A minibinder against a DUF1934 domain-containing protein

The starting design was a 90-residue helical minibinder that lay across the strands of its target, a DUF1934 domain-containing protein from Mycoplasmatota. Nothing here was measured: every structure and outcome is a computed prediction.

Target: MKINFKSTILAQNTDEPNVIQFTAEVEKTSNEEYQVYDFREPSENIRNRIEISHDQKRINIFAGTVYVELLWQQEAHFTLSVTGPENQLIEMPITSVWNKKEFSENKYSFEYELFAPNGLEQMKLGDYHIVLTIEE

Starting binder: QRRRRRRRELKKIIKKLRKILKEIKKKGKGKDKRELERELVKLVRNNPILQYALAKYLVHYAFTGGGKGSGRSIDLIDALEKFLEMEDKQ

Structure prediction before any mutation:
């Protein structure tokens, strides 16, 4: 079983759009809460896991050491952490907004926005589009 | 006007970031390298505009290599090098 993974930063006015795409072997499993897809990026062998709740209202993304949380038509909050030399941790709080999805038997397409705090306001980081295509 | 000022500010920060990273690569092990690494961390901590720019791409590139690190976090130097690589394509 294979997965074609595509991730795009949307609304980029550039001659080179920011697109990541690869095909990998995928392990499809299921538990009480989630349909689960586990796969490794073939060049760097980075482990990726995507969990989609059975009601399709929550997506958990584990990309290497990075976690992203998406809640359908709700804000979700998570932290992006970066560790410098001497274990100096920099934590960046992130808010996601997920309002667009198109799911079918072998294809999951979803678009979300990310924000970071800037004083009392939220600063938009970007628009993201992920497409998962399951082959066979 | 705010966007243009922020762009100019980010470009200045990126220039400083490149200089520090280049010097870190030149140094072997020792006090000078460690001091440059601390300066690098301070640059990131003190500049939210750099943090936001970094976060935008890290979430995206984590799927293919931006997620290298230890435990629950990304290695800062690897993250900054990937970020600069993407800025060069802009």
């Amino acid at each position: 079983m294979k997965i074609n993974f595509k991730s795009t930063i949307l609304a980029q006015n550039t001659d080179e759009p920011n697109v990541i795409q690869f095909t990998a072997e995928v392990e499809k499993t299921s538990n009480e809460e989630y349909q689960v897809y586990d796969f490794r990026e073939p060049s760097e062998n980075i482990r990726n896991r995507i969990e989609i709740s059975h009601d399709q209202k929550r997506i958990n993304i584990f990309a290497g050491t990075v976690y992203v949380e998406l809640l359908w038509q709700q804000e979700a909050h998570f932290t992006l952490s970066v560790t410098g030399p001497e274990n100096q941790l920099i934590e960046m709080p992130i808010t996601s907004v997920w309002n667009k999805k198109e799911f079918s038997e072998n294809k999951y397409s979803f678009e979300y926005e990310l924000f970071a705090p800037n004083g009392l306001e939220q600063m938009k980081l970007g628009d993201y589009h992920i497409v998962l295509t399951i082959e066979e | 006007q705010r966007r243009r000022r922020r762009r100019r500010e980010l470009k200045k920060i990126i220039k400083k970031l490149r200089k520090i990273l280049k010097e870190i690569k030149k140094k072997g092990k020792g006090k000078d390298k460690r001091e440059l690494e601390r300066e690098l961390v301070k640059l990131v901590r003190n500049n939210p505009i750099l943090q936001y720019a970094l976060a935008k791409y890290l979430v995206h590139y984590a799927f293919t290599g931006g997620g290298k690190g230890s435990g629950r976090s990304i290695d800062l130097i690897d993250a900054l090098e990937k970020f600069l690589e993407m800025e060069d394509k802009q």

Binder helix 2 sat against target P85 to I90, with R38 forming a salt bridge to target E86. Helix 3 covered a hydrophobic surface that included target L80, M92, L114, M123 and L125. The long loop after it placed F63 among target F5, I61, A63 and I130, then ran alongside target S81 and T83 into helix 4. This design was the first running best.

The first candidate carried Y61V, G71E and I74T. Y61 had grazed target N18, G71 had grazed target T65, and I74 had made backbone hydrogen bonds with target S81 and T83. The binder was predicted to grip about as tightly as the running best, which stayed in place. V61 and E71 found no lasting partner, while T74 touched target T65 and kept the T83 bond, which needs no particular side chain.

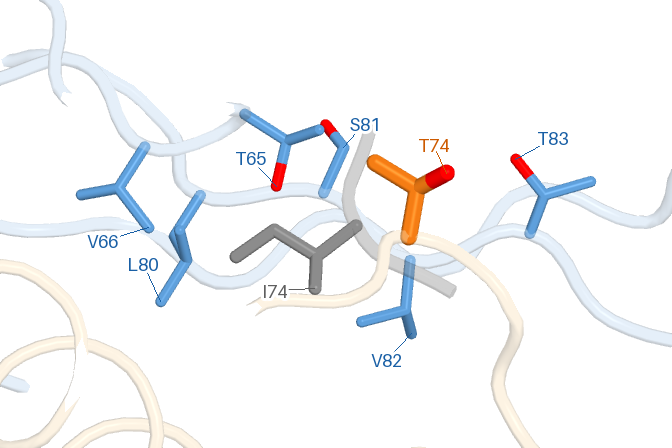
I74T near target T65, S81 and T83, with the old side chain gray, the new one orange and target residues blue. The close-ups each come from a single predicted structure, whose polar contacts are dashed; only those that persist from model to model count as bonds in the text.

Next came F63M and T64N, replacing the ring that met target F5, I61, A63 and I130 and the threonine against target I20 and E41. Predicted affinity was neither raised nor lowered. M63 moved to target I9, and N64 hydrogen-bonded to target N18 while staying against I20. The loop seemed able to trade one set of partners for another.

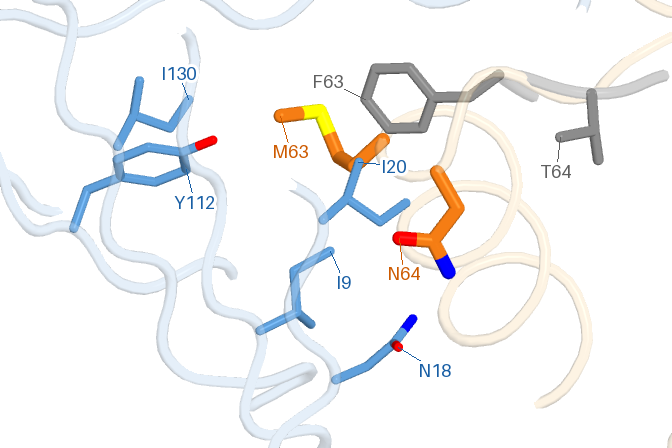
F63M and T64N near target I9, N18 and I20, with the old binder laid onto the new pose.

Another candidate combined H60R, L76N and K89D. H60 had rested on target I9, L76 had lain against target V82 and G84 with a backbone bond to T83, and K89 had been free of the target. It underperformed the running best by a wide margin in predicted binding and was dropped. The complex could not be modelled reliably, so losing the hydrophobic leucine is only one possible cause.

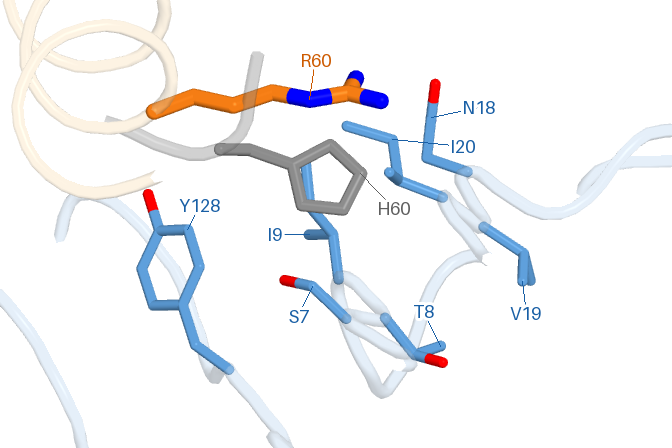
H60R near target I9, N18 and Y128, with the variant laid onto the earlier design's pose.

L58K and Y61K put lysines in place of the leucine against target L80 and the tyrosine skimming target N18. This binder was expected to grip more loosely and was not kept. The pose shifted: K58 hydrogen-bonded to target T65 and the S81 backbone, K61 engaged nothing, and binder Q51 left target M92. A charge probably sat poorly beside L80 and its hydrophobic neighbours.

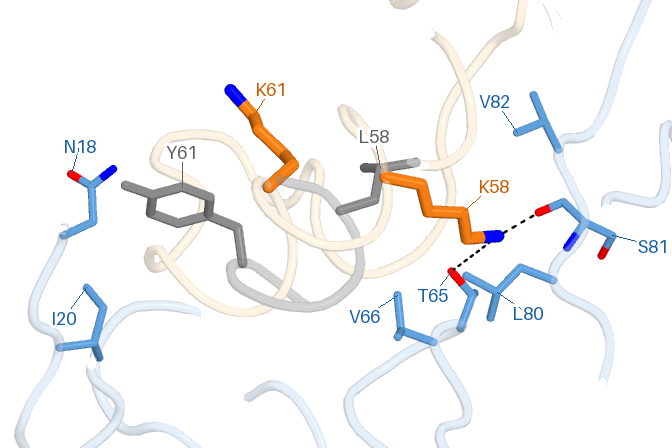
L58K and Y61K near target N18, T65, L80 and S81.

T64L and I74M changed the threonine against target I20 and E41 and the isoleucine whose backbone paired with target S81 and T83. Computed affinity stayed level with the running best. L64 retained target I20 and M74 retained the T83 bond, so these hydrophobic replacements apparently added little.

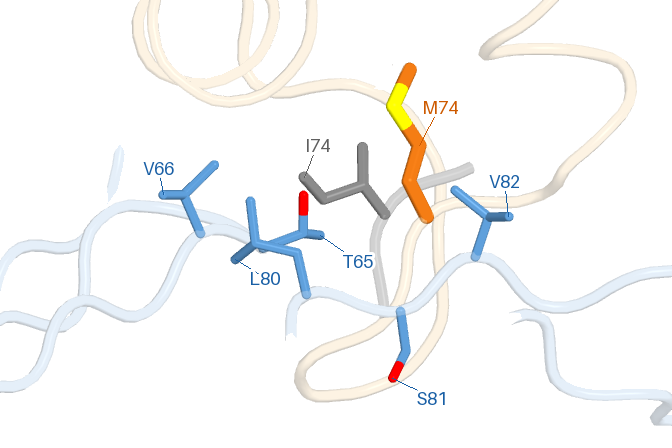
I74M near target T65, S81 and V82.

Y52L, A55W and Q90S followed. Y52 had covered target M123 and L125, A55 had only brushed target L80, M92 and I94, and Q90 had no regular partner. The candidate fell far below the running best in modelled binding and was discarded. L52 touched target N118 and M123 but lost L125. W55 pressed against target L80, S81, V82 and M92, while binder L58 lost L80. The tryptophan may have crowded the helix, though losing the ring at 52 could also have mattered.

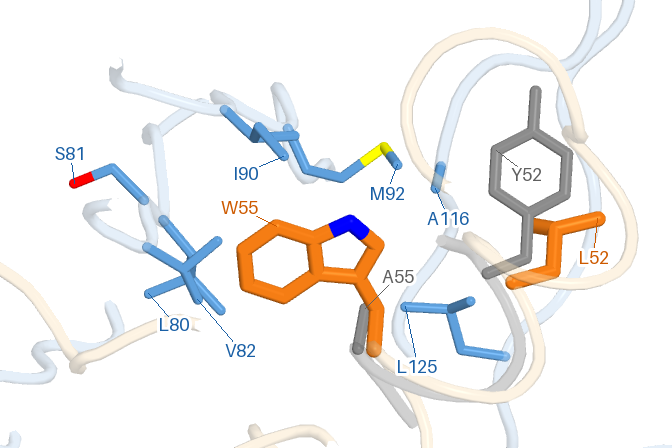
Y52L and A55W near target L80, V82, M92 and L125.

In the R45L and K68E candidate, the old arginine had hydrogen-bonded to target Q88 and the L89 backbone and leaned on I90, while K68 had made no persistent contact. The predicted grip was weaker, and the edits were set aside. L45 kept only target I90, and E68 stayed unengaged. Leucine's side chain cannot donate hydrogen bonds, a likely source of the loss.

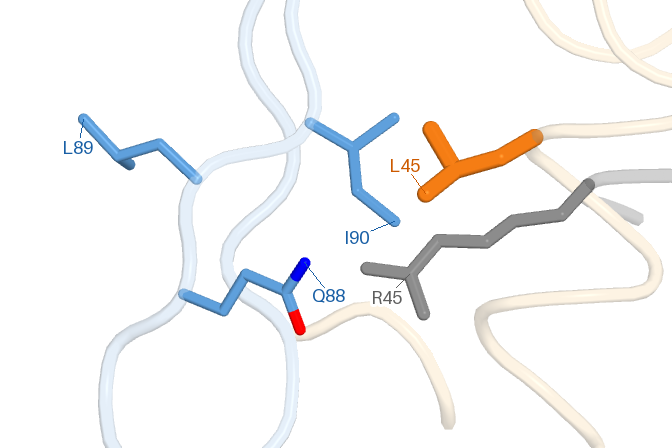
R45L near target Q88, L89 and I90.

Y57P and Y61S altered a helix 3 tyrosine that stood clear of the target and the loop tyrosine just reaching target N18. Computed affinity dropped, leaving the running best unchanged. Neither new residue engaged the target, so the contacts explain little. Proline lacks the amide hydrogen that a helix needs and may have destabilized helix 3.

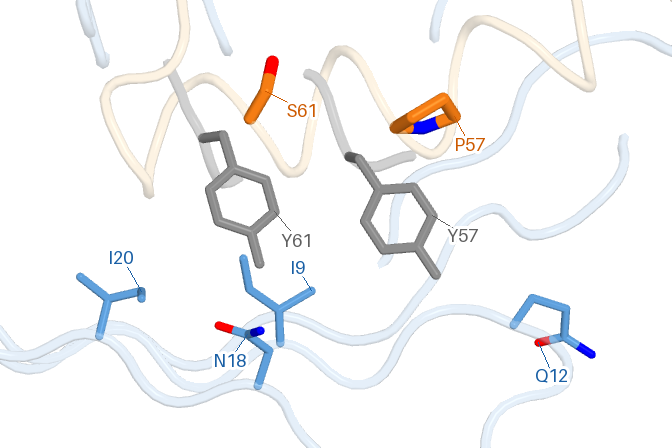
Y61S and Y57P near target I9, Q12, N18 and I20.

F63Y and T64F returned to the phenylalanine among target F5, I61, A63 and I130 and the threonine by target I20 and E41. The pair matched the running best in predicted binding. Y63 kept target A63 but turned toward I20 and I46, and F64 merely skimmed target T65. Again the loop seemed to rearrange without net benefit.

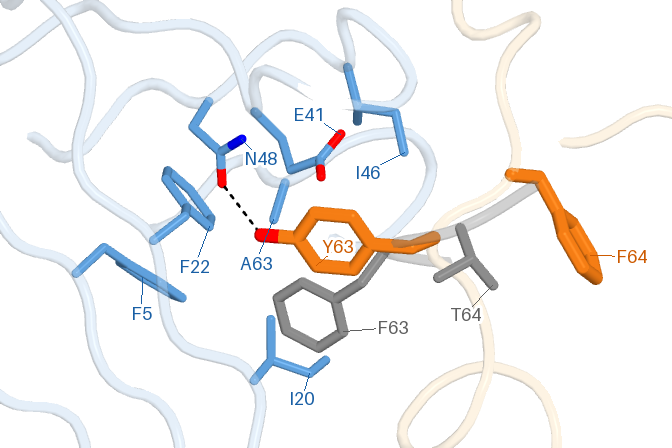
F63Y and T64F near target I20, I46 and A63, with the old binder laid onto the new pose.

The next edits were K56H, Y57S and F63Q. K56 had lain along target L125, Y57 had no stable contact, and F63 had occupied the hydrophobic site around target F5. The binder was predicted to hold far more loosely and was rejected. H56 touched target A11 and L125, S57 remained free, and Q63 met target I9 and hydrogen-bonded to S7 and Y112. A polar amide may have paid too much for burial there, but the edits cannot be separated.

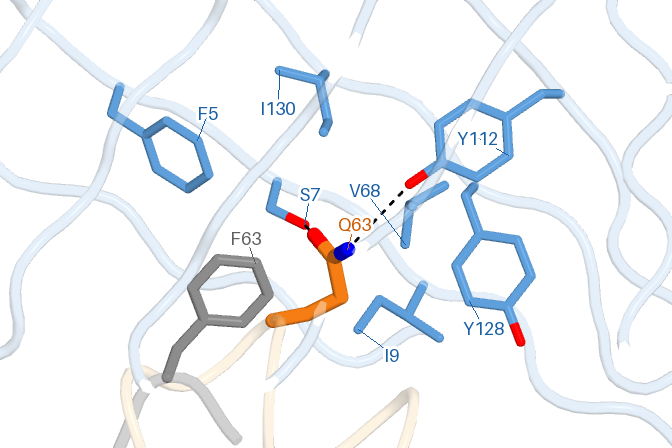
F63Q near target S7, I9 and Y112, with the old binder laid onto the new pose.

D75L and K89Y replaced an aspartate in light contact with target V82 and T83 and an unengaged lysine. Modelled affinity was lowered, and neither edit was retained. L75 only brushed target T83, Y89 touched nothing, and binder I74 lost its bond to target S81, a loss tolerated in other candidates. Aspartate often caps the start of a helix, so D75 may have steadied helix 4.

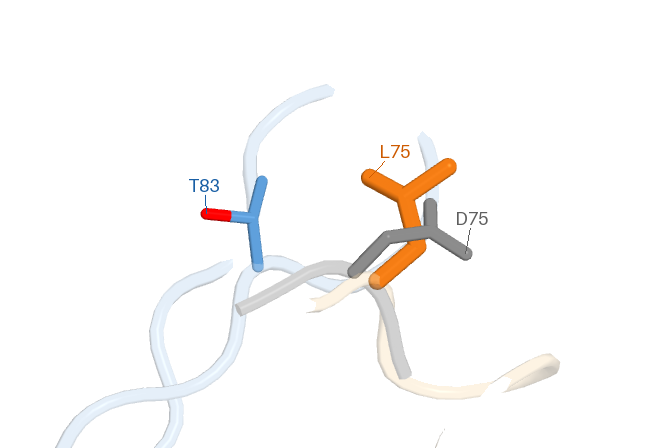
D75L near target T83.

Y61L and K89L changed the tyrosine on the fringe of target N18 and that same free lysine. Predicted binding equalled that of the running best. Neither leucine settled against the target, suggesting that these positions contributed little.

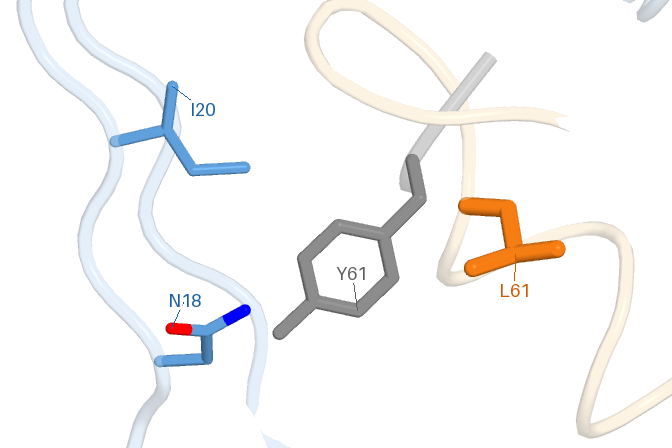
Y61L near target N18 and I20.

Y52F, L58I and F63Y were conservative edits to the residues against target M123 and L125, target L80, and the target F5 site, respectively. The expected grip was about the same as before. F52 added target A116 and N118, I58 kept target L80, and Y63 hydrogen-bonded to target N48 while taking over I20 and E41 from binder T64. Any gains may have been offset elsewhere.

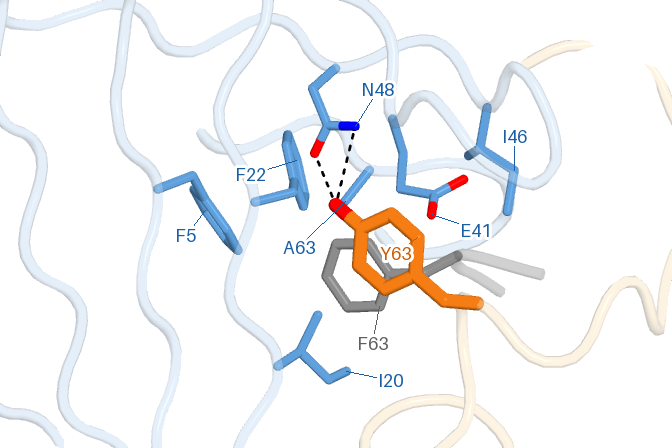
F63Y near target I20, E41 and N48, with the old binder laid onto the new pose.

Q51M, A55V and I74L came next. Q51 had touched target M92, A55 had hovered by target L80, M92 and I94, and I74 had paired with the target's S81 and T83 backbone. Computed affinity did not move appreciably. M51 kept target M92 and V55 reached M92 and L125, but L74 lost its backbone bonds. Better helix packing may have balanced a looser loop.

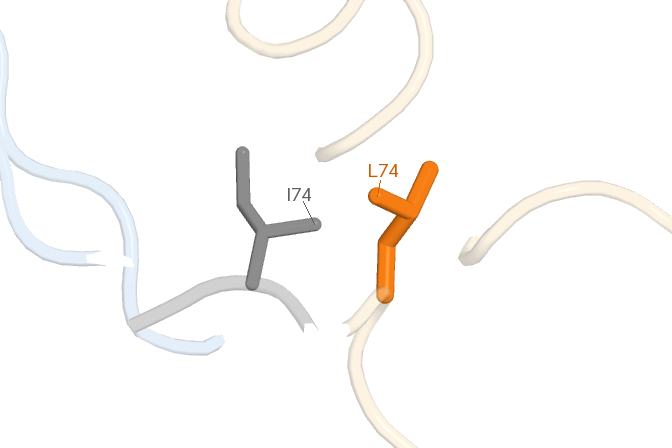
I74L, with the old binder laid onto the new pose and no target residue close enough to be drawn.

L58Y, F63Y and I74V altered the residues against target L80, in the target F5 site, and alongside target S81 and T83. This candidate trailed the running best in predicted binding and was not adopted. Y58 spread over target L80, S81, V82 and M92 and hydrogen-bonded to the T65 and S81 backbone, while binder Q51 lost M92. Y63 met target F5, I20 and A63, and V74 kept both backbone bonds. Since F63Y had been tolerated before, bulk at 58 was the likelier culprit.

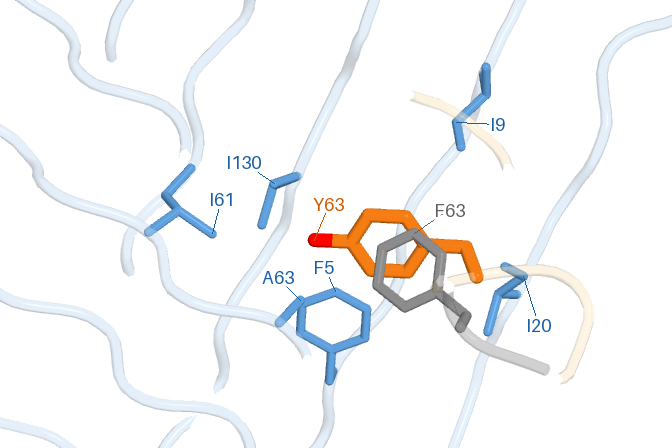
F63Y near target F5, I20 and A63, with the old binder laid onto the new pose.

S73D, L76Q and Q90E were made together. S73 had touched target S81 and hydrogen-bonded to T83, L76 had covered target V82 and G84, and Q90 had been free. The predicted grip was much weaker, and the candidate was abandoned. No trustworthy placement emerged, just as when L76 became asparagine, which suggests a need for a hydrophobic residue there, although neither candidate isolated it.

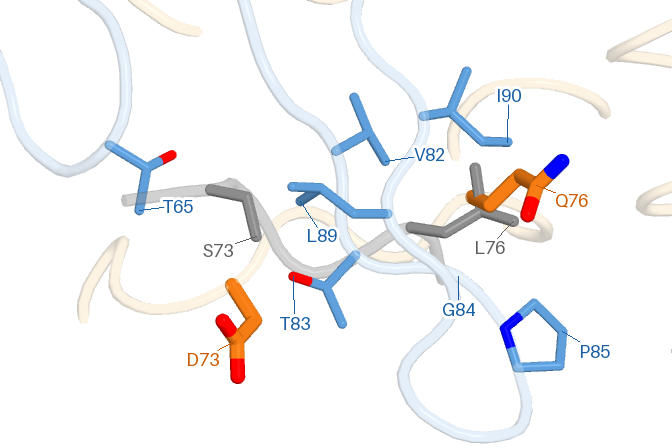
L76Q and S73D near target V82, T83 and G84.

Y52F and T64E changed the tyrosine on target M123 and L125 and the threonine on target I20 and E41. Predicted affinity rose, and this became the running best. F52 again added target A116 and N118, while E64 only grazed target T65. Binder L54 and A55 settled against target M92, and binder F63 left target F5. Dropping the hydroxyl may have suited the largely nonpolar patch, but Y52F had also appeared in a tie, so it cannot take sole credit.

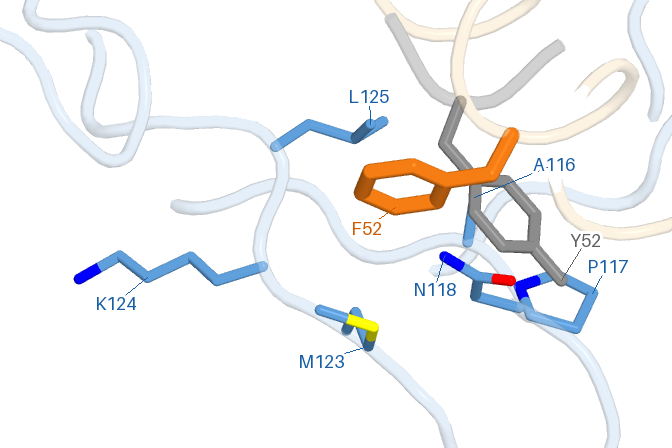
Y52F near target A116, N118, M123 and L125.

On that background, K68I, S70K and G71K replaced loop residues that had no lasting target contact. The candidate outperformed the running best in predicted binding and took its place. I68 lay against target R47, R49 and F62, while both new lysines stayed free. Binder R72 and S73 gained hydrogen bonds to the backbone of target G64 and S81, respectively. Isoleucine probably suited the ring and the aliphatic stems of the arginines, where lysine would be repelled, though the other edits may have helped shape the loop.

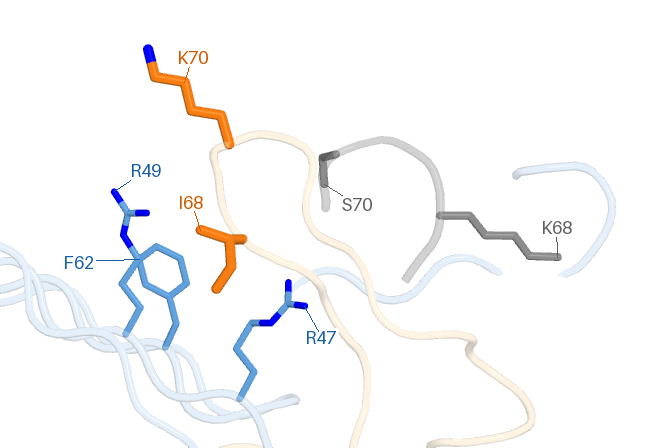
K68I and S70K near target R47, R49 and F62, with the old binder laid onto the new pose.

That design was the best overall, carrying Y52F, T64E, K68I, S70K and G71K. It was predicted to bind far better than the start, with a confidently modelled interface.

Final binder: QRRRRRRRELKKIIKKLRKILKEIKKKGKGKDKRELERELVKLVRNNPILQFALAKYLVHYAFEGGGIGKKRSIDLIDALEKFLEMEDKQ

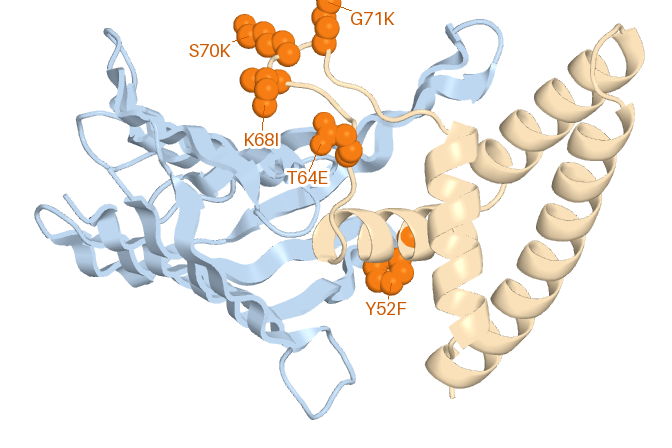
The whole final complex, with the target pale blue, the binder pale orange and side chains that differ from the start as orange spheres.

The predictions favor a binder whose helix 3 covers the target's hydrophobic surface, with an aromatic ring at 52 against target M123 and L125, a small residue at 55 by target M92, and a medium aliphatic one at 58. They favor a hydrogen-bond donor such as R45 for the target L89 backbone, a hydrophobic residue at 68 for target R47, R49 and F62, and backbone pairing of 73 to 76 with target S81 and T83, with L76 against target V82. Binder positions 61, 64 and 74 accepted varied side chains. Although always tested alongside other edits, the changes to avoid appear to be polar residues at 76, glutamine at 63, bulk at 55, bulk or charge at 58, proline in helix 3 and loss of D75.